Engineer: What stands out on the target's surface, and what are we starting from?

Analyst: An arginine, carried on a strand among mostly small, polar and aliphatic neighbors. It offers a positive charge and a long side chain that a binder can pair with or pack against. The target is a knottin scorpion toxin-like domain-containing protein from Solanum, and the binder is a nanobody. Both are numbered sequentially along the chains shown.

Target sequence: MVIILMNTIAMTSTRVKAQQRCSETLKASDCTMAECQSECLQKHNGTGVCTGGNIGPLSCVCVYNC

Starting nanobody: QVQLQESGGGLVQPGGSLRLSCAASGSTYSILFMGWYRQAPGKQREQVATIFSGNMPEYADSVKGRFTISRDNAKNTVYLQMNSLKPEDTAVYYCNAMAQHNYHKSSDSWGQGTQVTVSS

Analyst: That arginine is Arg21. Around it lie Thr47, Val49, Thr51, Val61 and Val63, also on strands, with the loop residues Gly52, Gly53 and Asn54 nearby. All structures and binding effects discussed here are model predictions, not experimental findings.

Engineer: The starting design is the first baseline. One candidate carries S53W and E58S, both in CDR2. What do Ser53 and Glu58 touch beforehand?

Analyst: Nothing that can be stated: the baseline has no pose the predictions settle on. With the two substitutions, predicted affinity is lower, so the baseline stays. Trp53 and Ser58 have no reliable placement either. The pair swaps a small side chain for a large aromatic one and removes an acid, but the contacts don't explain the result.

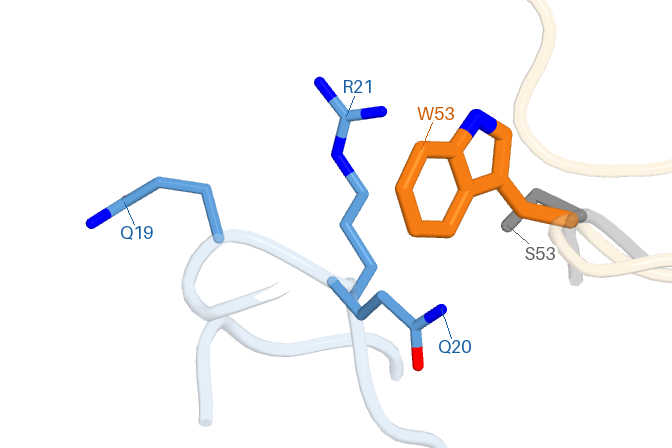
Close-up of S53W, with the old binder laid onto the new pose: old side chain gray, new one orange, and target Gln19, Gln20 and Arg21 blue. The close-ups each come from a single predicted structure, whose polar contacts are dashed; the description keeps to bonds found in a majority of the models.

Engineer: From the same baseline, take F52K, S53R and E58A, again all in CDR2. The old contacts are still unknown. How does this candidate do?

Analyst: It is expected to hurt binding, and the baseline is kept. The new Lys52, Arg53 and Ala58 have no dependable contacts. Adding two positive charges and removing a negative one may suit a surface containing Arg21 poorly, though the three effects can't be separated.

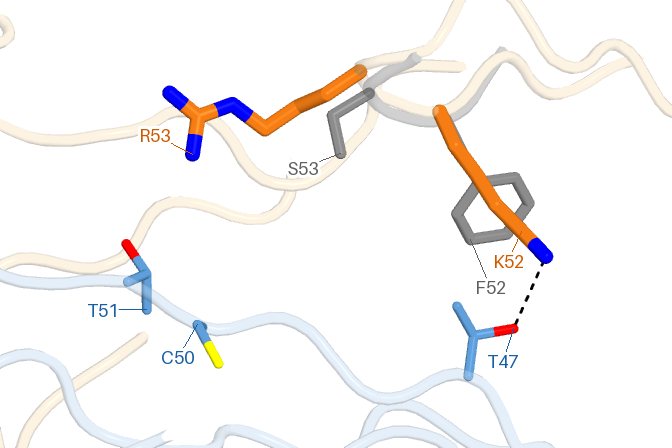
Close-up of F52K and S53R, with the old binder laid onto the new pose and target Thr47, Cys50 and Thr51 drawn.

Engineer: Now a single substitution, P57I, late in CDR2. Pro57 has no readable contacts in the baseline. What changes?

Analyst: Predicted affinity is higher, and P57I is carried forward. The interface can now be read, yet Ile57 itself has no lasting contact with the target. Any benefit is therefore likely indirect, and the contacts don't show how it arises.

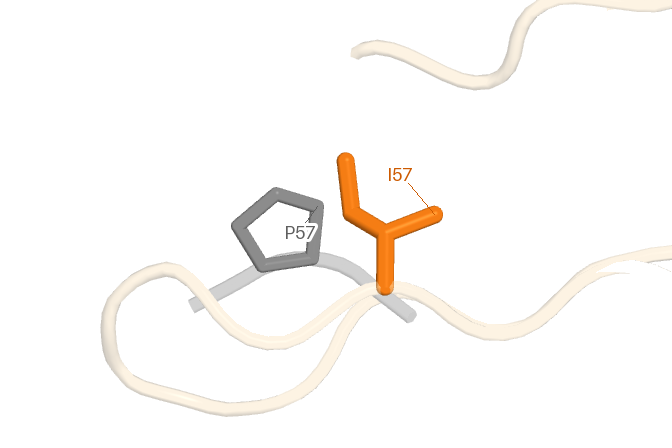
Close-up of P57I, with no target residue close enough to be drawn.

Engineer: On that new baseline, G54N in CDR2 is combined with N102H in CDR3. Neither Gly54 nor Asn102 holds a consistent target contact. Does the pair matter?

Analyst: It is expected to help, and both substitutions join the baseline. Asn54 hydrogen-bonds to the backbone of target Gly48 and packs on Val49, while His102 still makes no steady contact. Elsewhere, the backbone of binder Gln47 bonds to target Gln19, and binder Thr50 bonds to Arg21. A plausible reason is that asparagine supplies a polar side chain where glycine has none, but the pair was tested together.

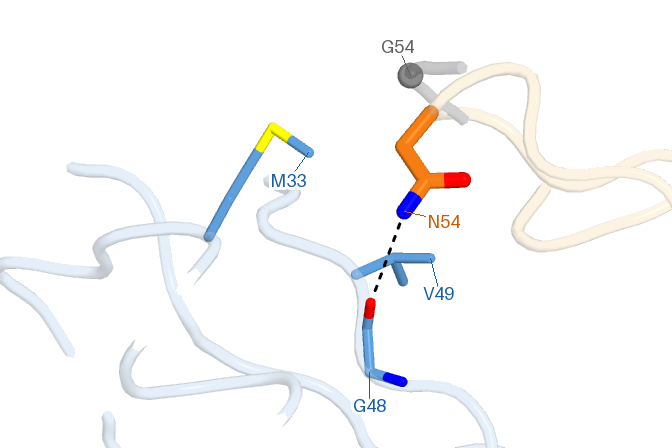
Close-up of G54N, with target Met33, Gly48 and Val49 drawn.

Engineer: Phe33, in CDR1, packs on Arg21 and Val63. What if F33E puts an acid beside that arginine?

Analyst: Predicted affinity is lower, despite the obvious charge match; the baseline keeps Phe33. Glu33 does form a salt bridge with Arg21 and still packs on Val63. But binder Tyr37 no longer packs on Gln19, and the hydrogen bonds from Thr50 to Arg21 and from Asn54 to Gly48 disappear. The likely lesson is that one salt bridge doesn't repay the loss of the aromatic ring and those neighboring contacts.

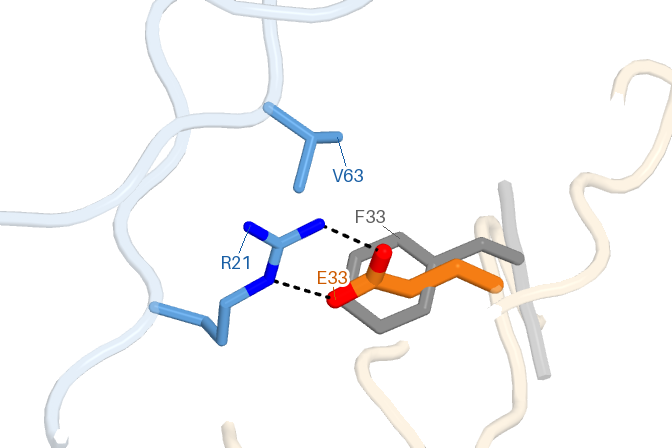
Close-up of F33E, with target Arg21 and Val63 drawn.

Engineer: The next candidate pairs F52R in CDR2 with Y103G in CDR3. Phe52 packs on Thr47, Val49 and Val63; Tyr103 has no stable target contact. What follows?

Analyst: A large drop in predicted affinity, with no trustworthy pose left for Arg52 or Gly103. The baseline is unchanged. A charged side chain probably suits the two valines less well than phenylalanine does, although Y103G may contribute to the loss.

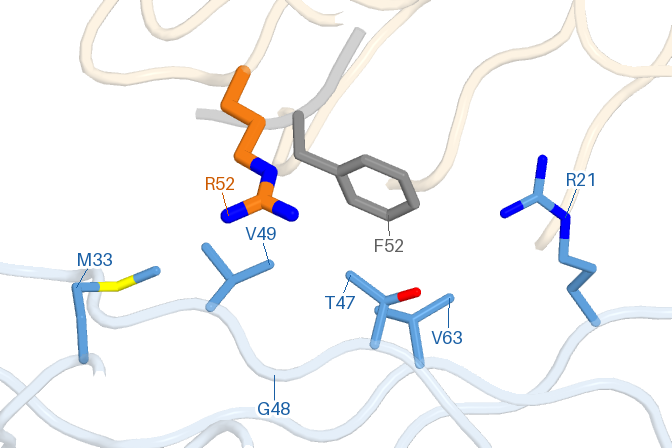
Close-up of F52R, with target Arg21, Met33, Thr47, Gly48, Val49 and Val63 drawn.

Engineer: Consider L32I in CDR1, N54D in CDR2 and Y103N in CDR3. Leu32 packs on Thr51, Val61 and Val63. Asn54 bonds to the backbone of Gly48 and packs on Val49, while Tyr103 lacks a steady contact. What is the result?

Analyst: Together they are expected to hurt binding badly, so none is carried forward. The predictions no longer place the three new residues reliably against the target. N54D adds a negative charge where a neutral side chain had worked, which may matter, but nothing here isolates it from the other two.

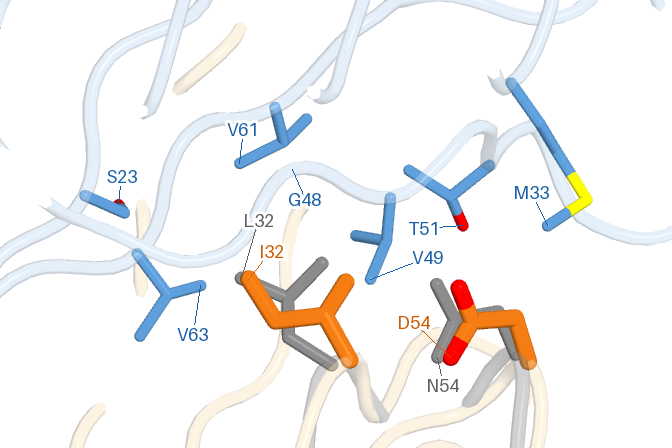
Close-up of L32I and N54D, with the variant laid onto the earlier design's pose and target Ser23, Met33, Gly48, Val49, Thr51, Val61 and Val63 drawn.

Engineer: Two CDR2 substitutions next: N54V and E58Q. Asn54 has the Gly48 and Val49 contacts just described; Glu58 forms a salt bridge with Arg21 and a hydrogen bond with Thr47. How does the candidate compare?

Analyst: Much lower predicted affinity, and the baseline stands. Neither Val54 nor Gln58 has a dependable position at the interface. Valine can't make a side-chain hydrogen bond and glutamine can't form a salt bridge, so both changes plausibly cost something. Their shares remain unknown.

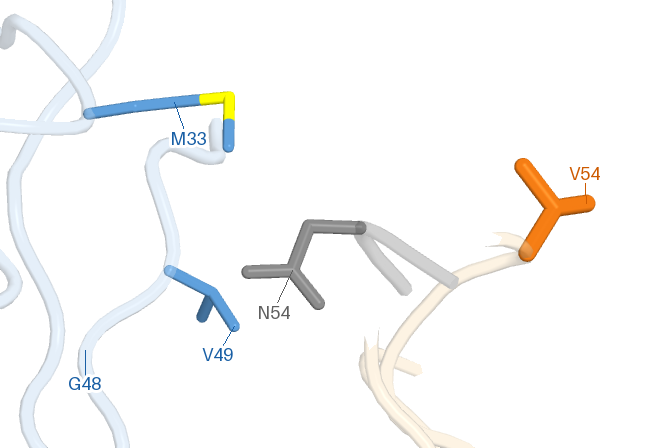
Close-up of N54V, with the variant laid onto the earlier design's pose and target Met33, Gly48 and Val49 drawn.

Engineer: What about S30E in CDR1 with T50N in CDR2? Ser30 hydrogen-bonds to Thr51, and Thr50 to Arg21.

Analyst: The combination is expected to hurt, leaving the baseline as it was. Glu30 keeps the Thr51 bond and adds one to the backbone of Gly52. Asn50, however, only grazes Arg21, and two other contacts go: Leu32 on Val63, and Asn54 with the Gly48 backbone. The new bond probably doesn't offset those losses, whichever substitution causes them.

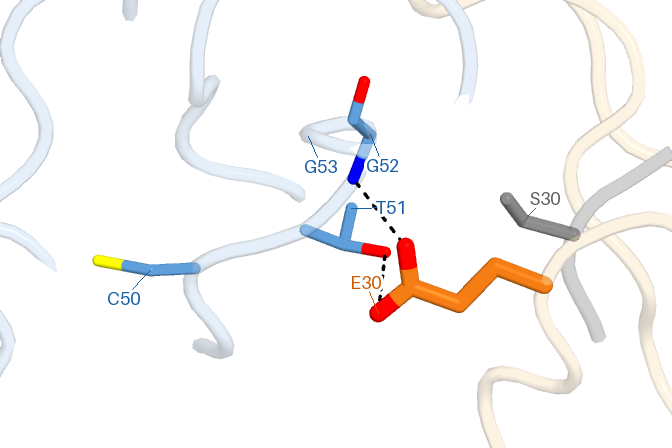
Close-up of S30E, with target Cys50, Thr51, Gly52 and Gly53 drawn.

Engineer: In CDR1, L32I can also be joined to F33P. Leu32 packs on Thr51, Val61 and Val63; Phe33 packs on Arg21 and Val63. What do the predictions say?

Analyst: Predicted affinity falls sharply, and both old residues stay in the baseline. No reliable pose remains from which to read contacts for Ile32 or Pro33. Proline removes the aromatic ring at position 33, a likely cost, but L32I changes alongside it.

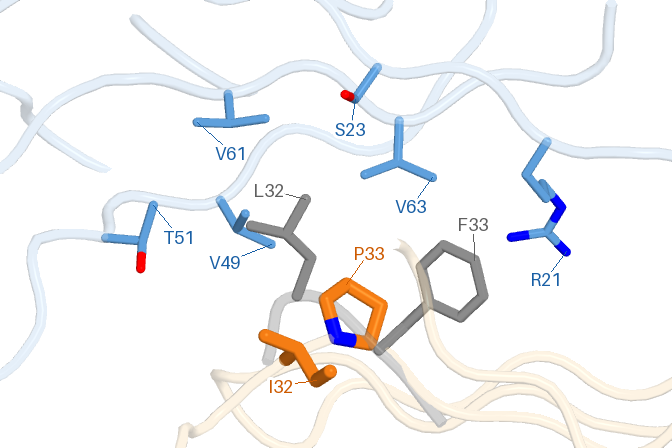
Close-up of L32I and F33P, with the variant laid onto the earlier design's pose and target Arg21, Ser23, Val49, Thr51, Val61 and Val63 drawn.

Engineer: Does a shorter acid fare differently at position 33? F33D replaces the same Phe33, with its packing on Arg21 and Val63.

Analyst: It too lowers predicted affinity, so Phe33 remains. Asp33 makes a salt bridge with Arg21 but loses Val63. Binder Tyr37 moves its packing from Gln19 to Arg21, Met56 packs on Gln37, and Asn96 bonds to Arg21. Lost are the Gln47 backbone bond to Gln19 and the Thr50 bond to Arg21. As with glutamate, the charge pairing seems not to replace what the aromatic ring supports.

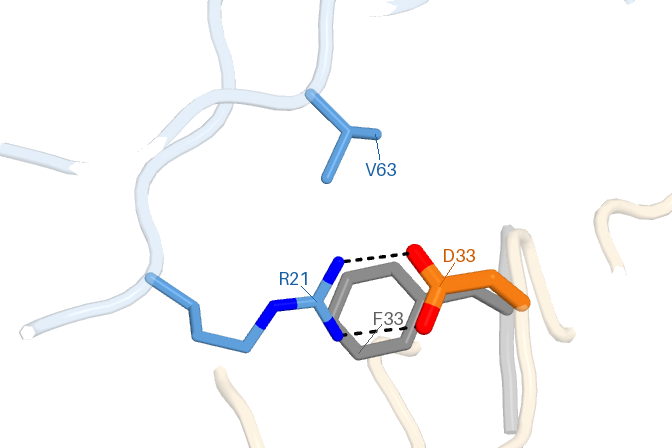
Close-up of F33D, with target Arg21 and Val63 drawn.

Engineer: Turning to CDR3, H101I and Y103V replace two residues without lasting target contacts. Is there anything to gain?

Analyst: Yes: predicted affinity is higher, and both substitutions enter the baseline. Val103 makes a backbone hydrogen bond to Thr25 and packs on Ala28, while Ile101 has no steady contact. Binder Thr50 also packs on Arg21 now. A small nonpolar side chain plausibly suits Ala28, though the gain belongs to the pair.

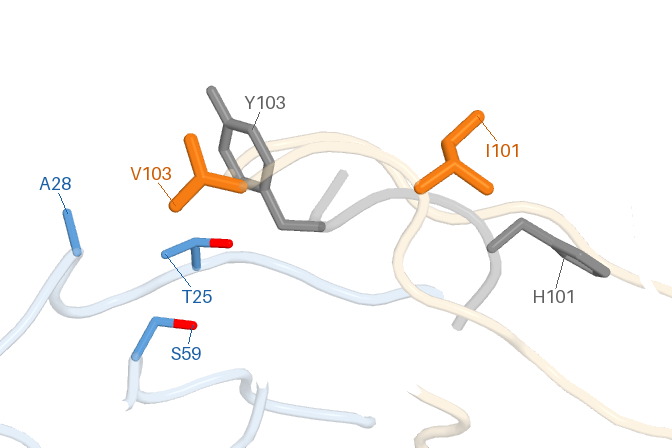
Close-up of Y103V and H101I, with target Thr25, Ala28 and Ser59 drawn.

Engineer: Back to CDR2 with F52M alone. Phe52 packs on Thr47, Val49 and Val63. Can methionine take over?

Analyst: Not according to the predictions, which put affinity far lower. The baseline keeps Phe52, since Met52 has no trustworthy pose. Methionine is also nonpolar, so the aromatic ring itself is probably what matters, and here no other substitution shares the blame.

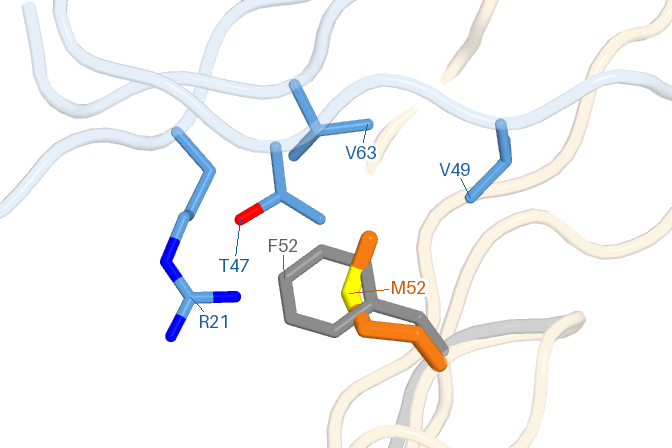
Close-up of F52M, with target Arg21, Thr47, Val49 and Val63 drawn.

Engineer: What if the ring is kept, as in F52Y, with S53T and N54K beside it in CDR2? Ser53 only brushes Val49, and Asn54 now packs on Met33 and Val49.

Analyst: This candidate is expected to hurt binding severely, and the baseline holds. The nanobody adopts a different pose. Tyr52 still packs on Thr47 and Val49 but not Val63, while Thr53 and Lys54 have no steady contacts. Tyrosine's added polarity and lysine's charge may both fit poorly; the combination doesn't say which dominates.

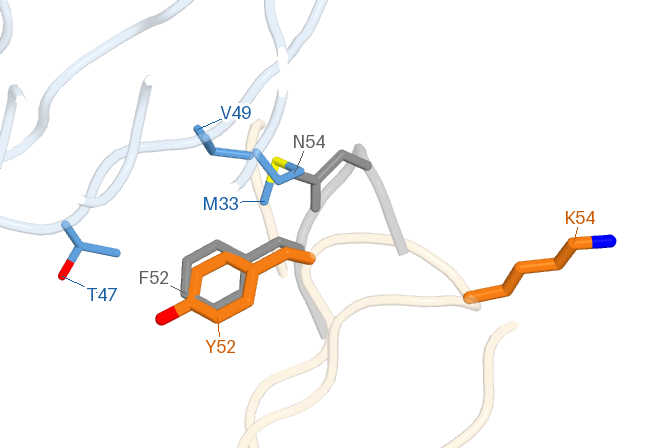
Close-up of F52Y and N54K, with the old binder laid onto the new pose and target Met33, Thr47 and Val49 drawn.

Engineer: Then S30D and L32I in CDR1, with E58D in CDR2. Ser30 bonds to Thr51; Leu32 packs on Thr51, Val61 and Val63; Glu58 has its Arg21 salt bridge and Thr47 hydrogen bond. Where does this lead?

Analyst: To higher predicted affinity, and all three are carried forward. Asp30 hydrogen-bonds to the backbone of Gly52, Gly53 and Asn54, and packs on Gly52 and Asn54. Asp58 retains the salt bridge but not the Thr47 bond, and Ile32 makes only light contacts. Binder Tyr29 gains packing on Asn54, Gln100 on Thr51, and Arg45 a backbone-to-backbone bond with Gln19; Met98 loses Cys22. The polar contacts of Asp30 are a likely contributor, not a proven cause.

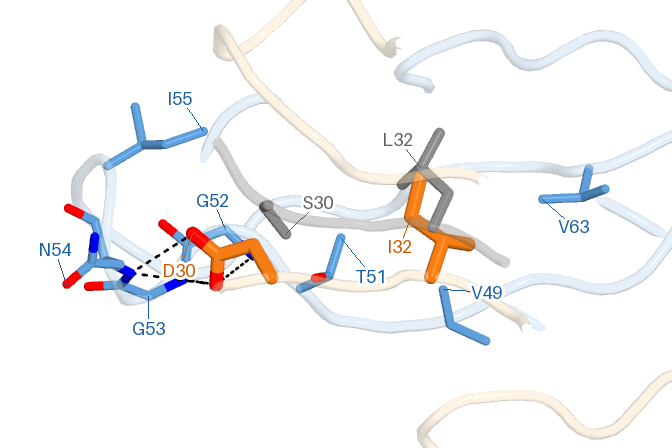
Close-up of S30D and L32I, with target Val49, Thr51, Gly52, Gly53, Asn54, Ile55 and Val63 drawn.

Engineer: Now F52L in CDR2 with V103I and S106D in CDR3. Phe52 packs on Thr47, Val49 and Val63; Val103 has its Thr25 backbone bond and Ala28 packing; Ser106 hydrogen-bonds to Ser23. What happens?

Analyst: Predicted affinity is much lower, and the baseline is retained. None of the three new residues can be placed with confidence. Leucine, like methionine, is nonpolar without being aromatic, so F52L is a likely contributor, but V103I and S106D can't be cleared.

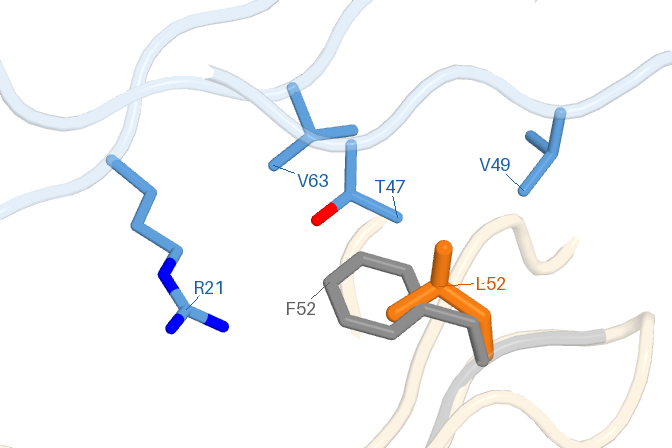
Close-up of F52L, with the variant laid onto the earlier design's pose and target Arg21, Thr47, Val49 and Val63 drawn.

Engineer: And I31L in CDR1 with I101L in CDR3? Ile31 lightly touches Thr51, and Ile101 does the same to Ile55.

Analyst: Predicted affinity is essentially unchanged, so the baseline stays. Leu31 and Leu101 keep those same light touches. Met98 gains packing on Ser23, and Gln100 gains bonds to the Gly52 backbone and to Ser59, without a clear benefit. Swapping one similar-sized aliphatic for another probably alters little here.

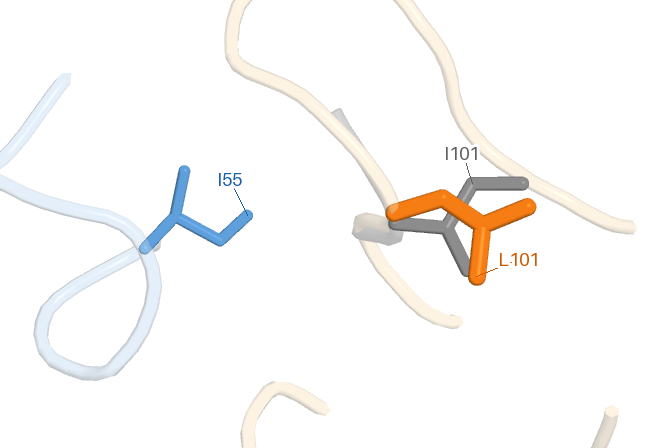
Close-up of I101L, with target Ile55 drawn.

Engineer: Which design is best overall, then?

Analyst: The baseline containing P57I, G54N, N102H, H101I, Y103V, S30D, L32I and E58D. Its predicted affinity is far higher than the starting design's, and its modelled interface is confident.

Final nanobody: QVQLQESGGGLVQPGGSLRLSCAASGSTYDIIFMGWYRQAPGKQREQVATIFSNNMIDYADSVKGRFTISRDNAKNTVYLQMNSLKPEDTAVYYCNAMAQIHVHKSSDSWGQGTQVTVSS

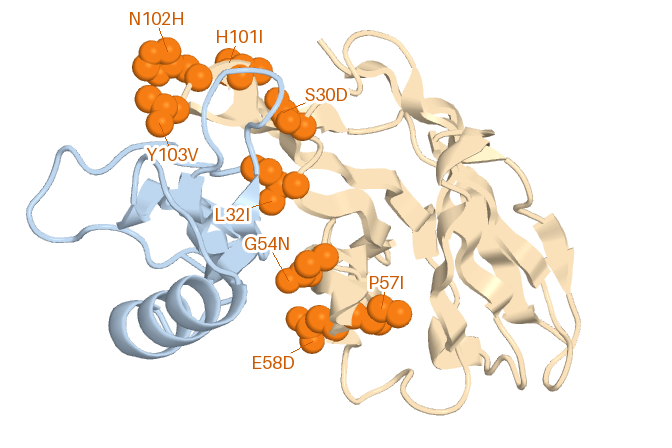
The whole final complex, with the target pale blue, the binder pale orange, and side chains that differ from the start shown as orange spheres.

Engineer: What does this target want from a binder?

Analyst: The predictions favor an aromatic core flanked by polar contacts. Phe52 covers Thr47, Val49 and Val63. Methionine alone hurts there, and arginine, leucine and tyrosine all appear in losing combinations. Phe33 covers Arg21 and Val63; either acid pairs with Arg21 yet still lowers predicted affinity.

Engineer: So where should the negative charge go?

Analyst: Position 58, where glutamate and aspartate both form a salt bridge with Arg21. Losing that acid looks unwise, but it was never removed alone. Position 50 favors threonine, which bonds to and packs on Arg21. At position 30, aspartate reaches the Gly52 to Asn54 loop; glutamate appeared only beside T50N, in a losing pair.

Engineer: And the remaining positions?

Analyst: Keep a neutral polar asparagine at 54, near Met33 and Val49; aspartate, valine and lysine all came in losing combinations. Small, nonpolar Val103 suits Ala28, and Ser106 bonds to Ser23. Ile57 helps on its own without a steady contact, so its role is unexplained. L32I appears in both winning and losing sets, so it supports no rule. Above all, avoid trading the aromatic rings at 33 and 52 for charge or for plain greasiness.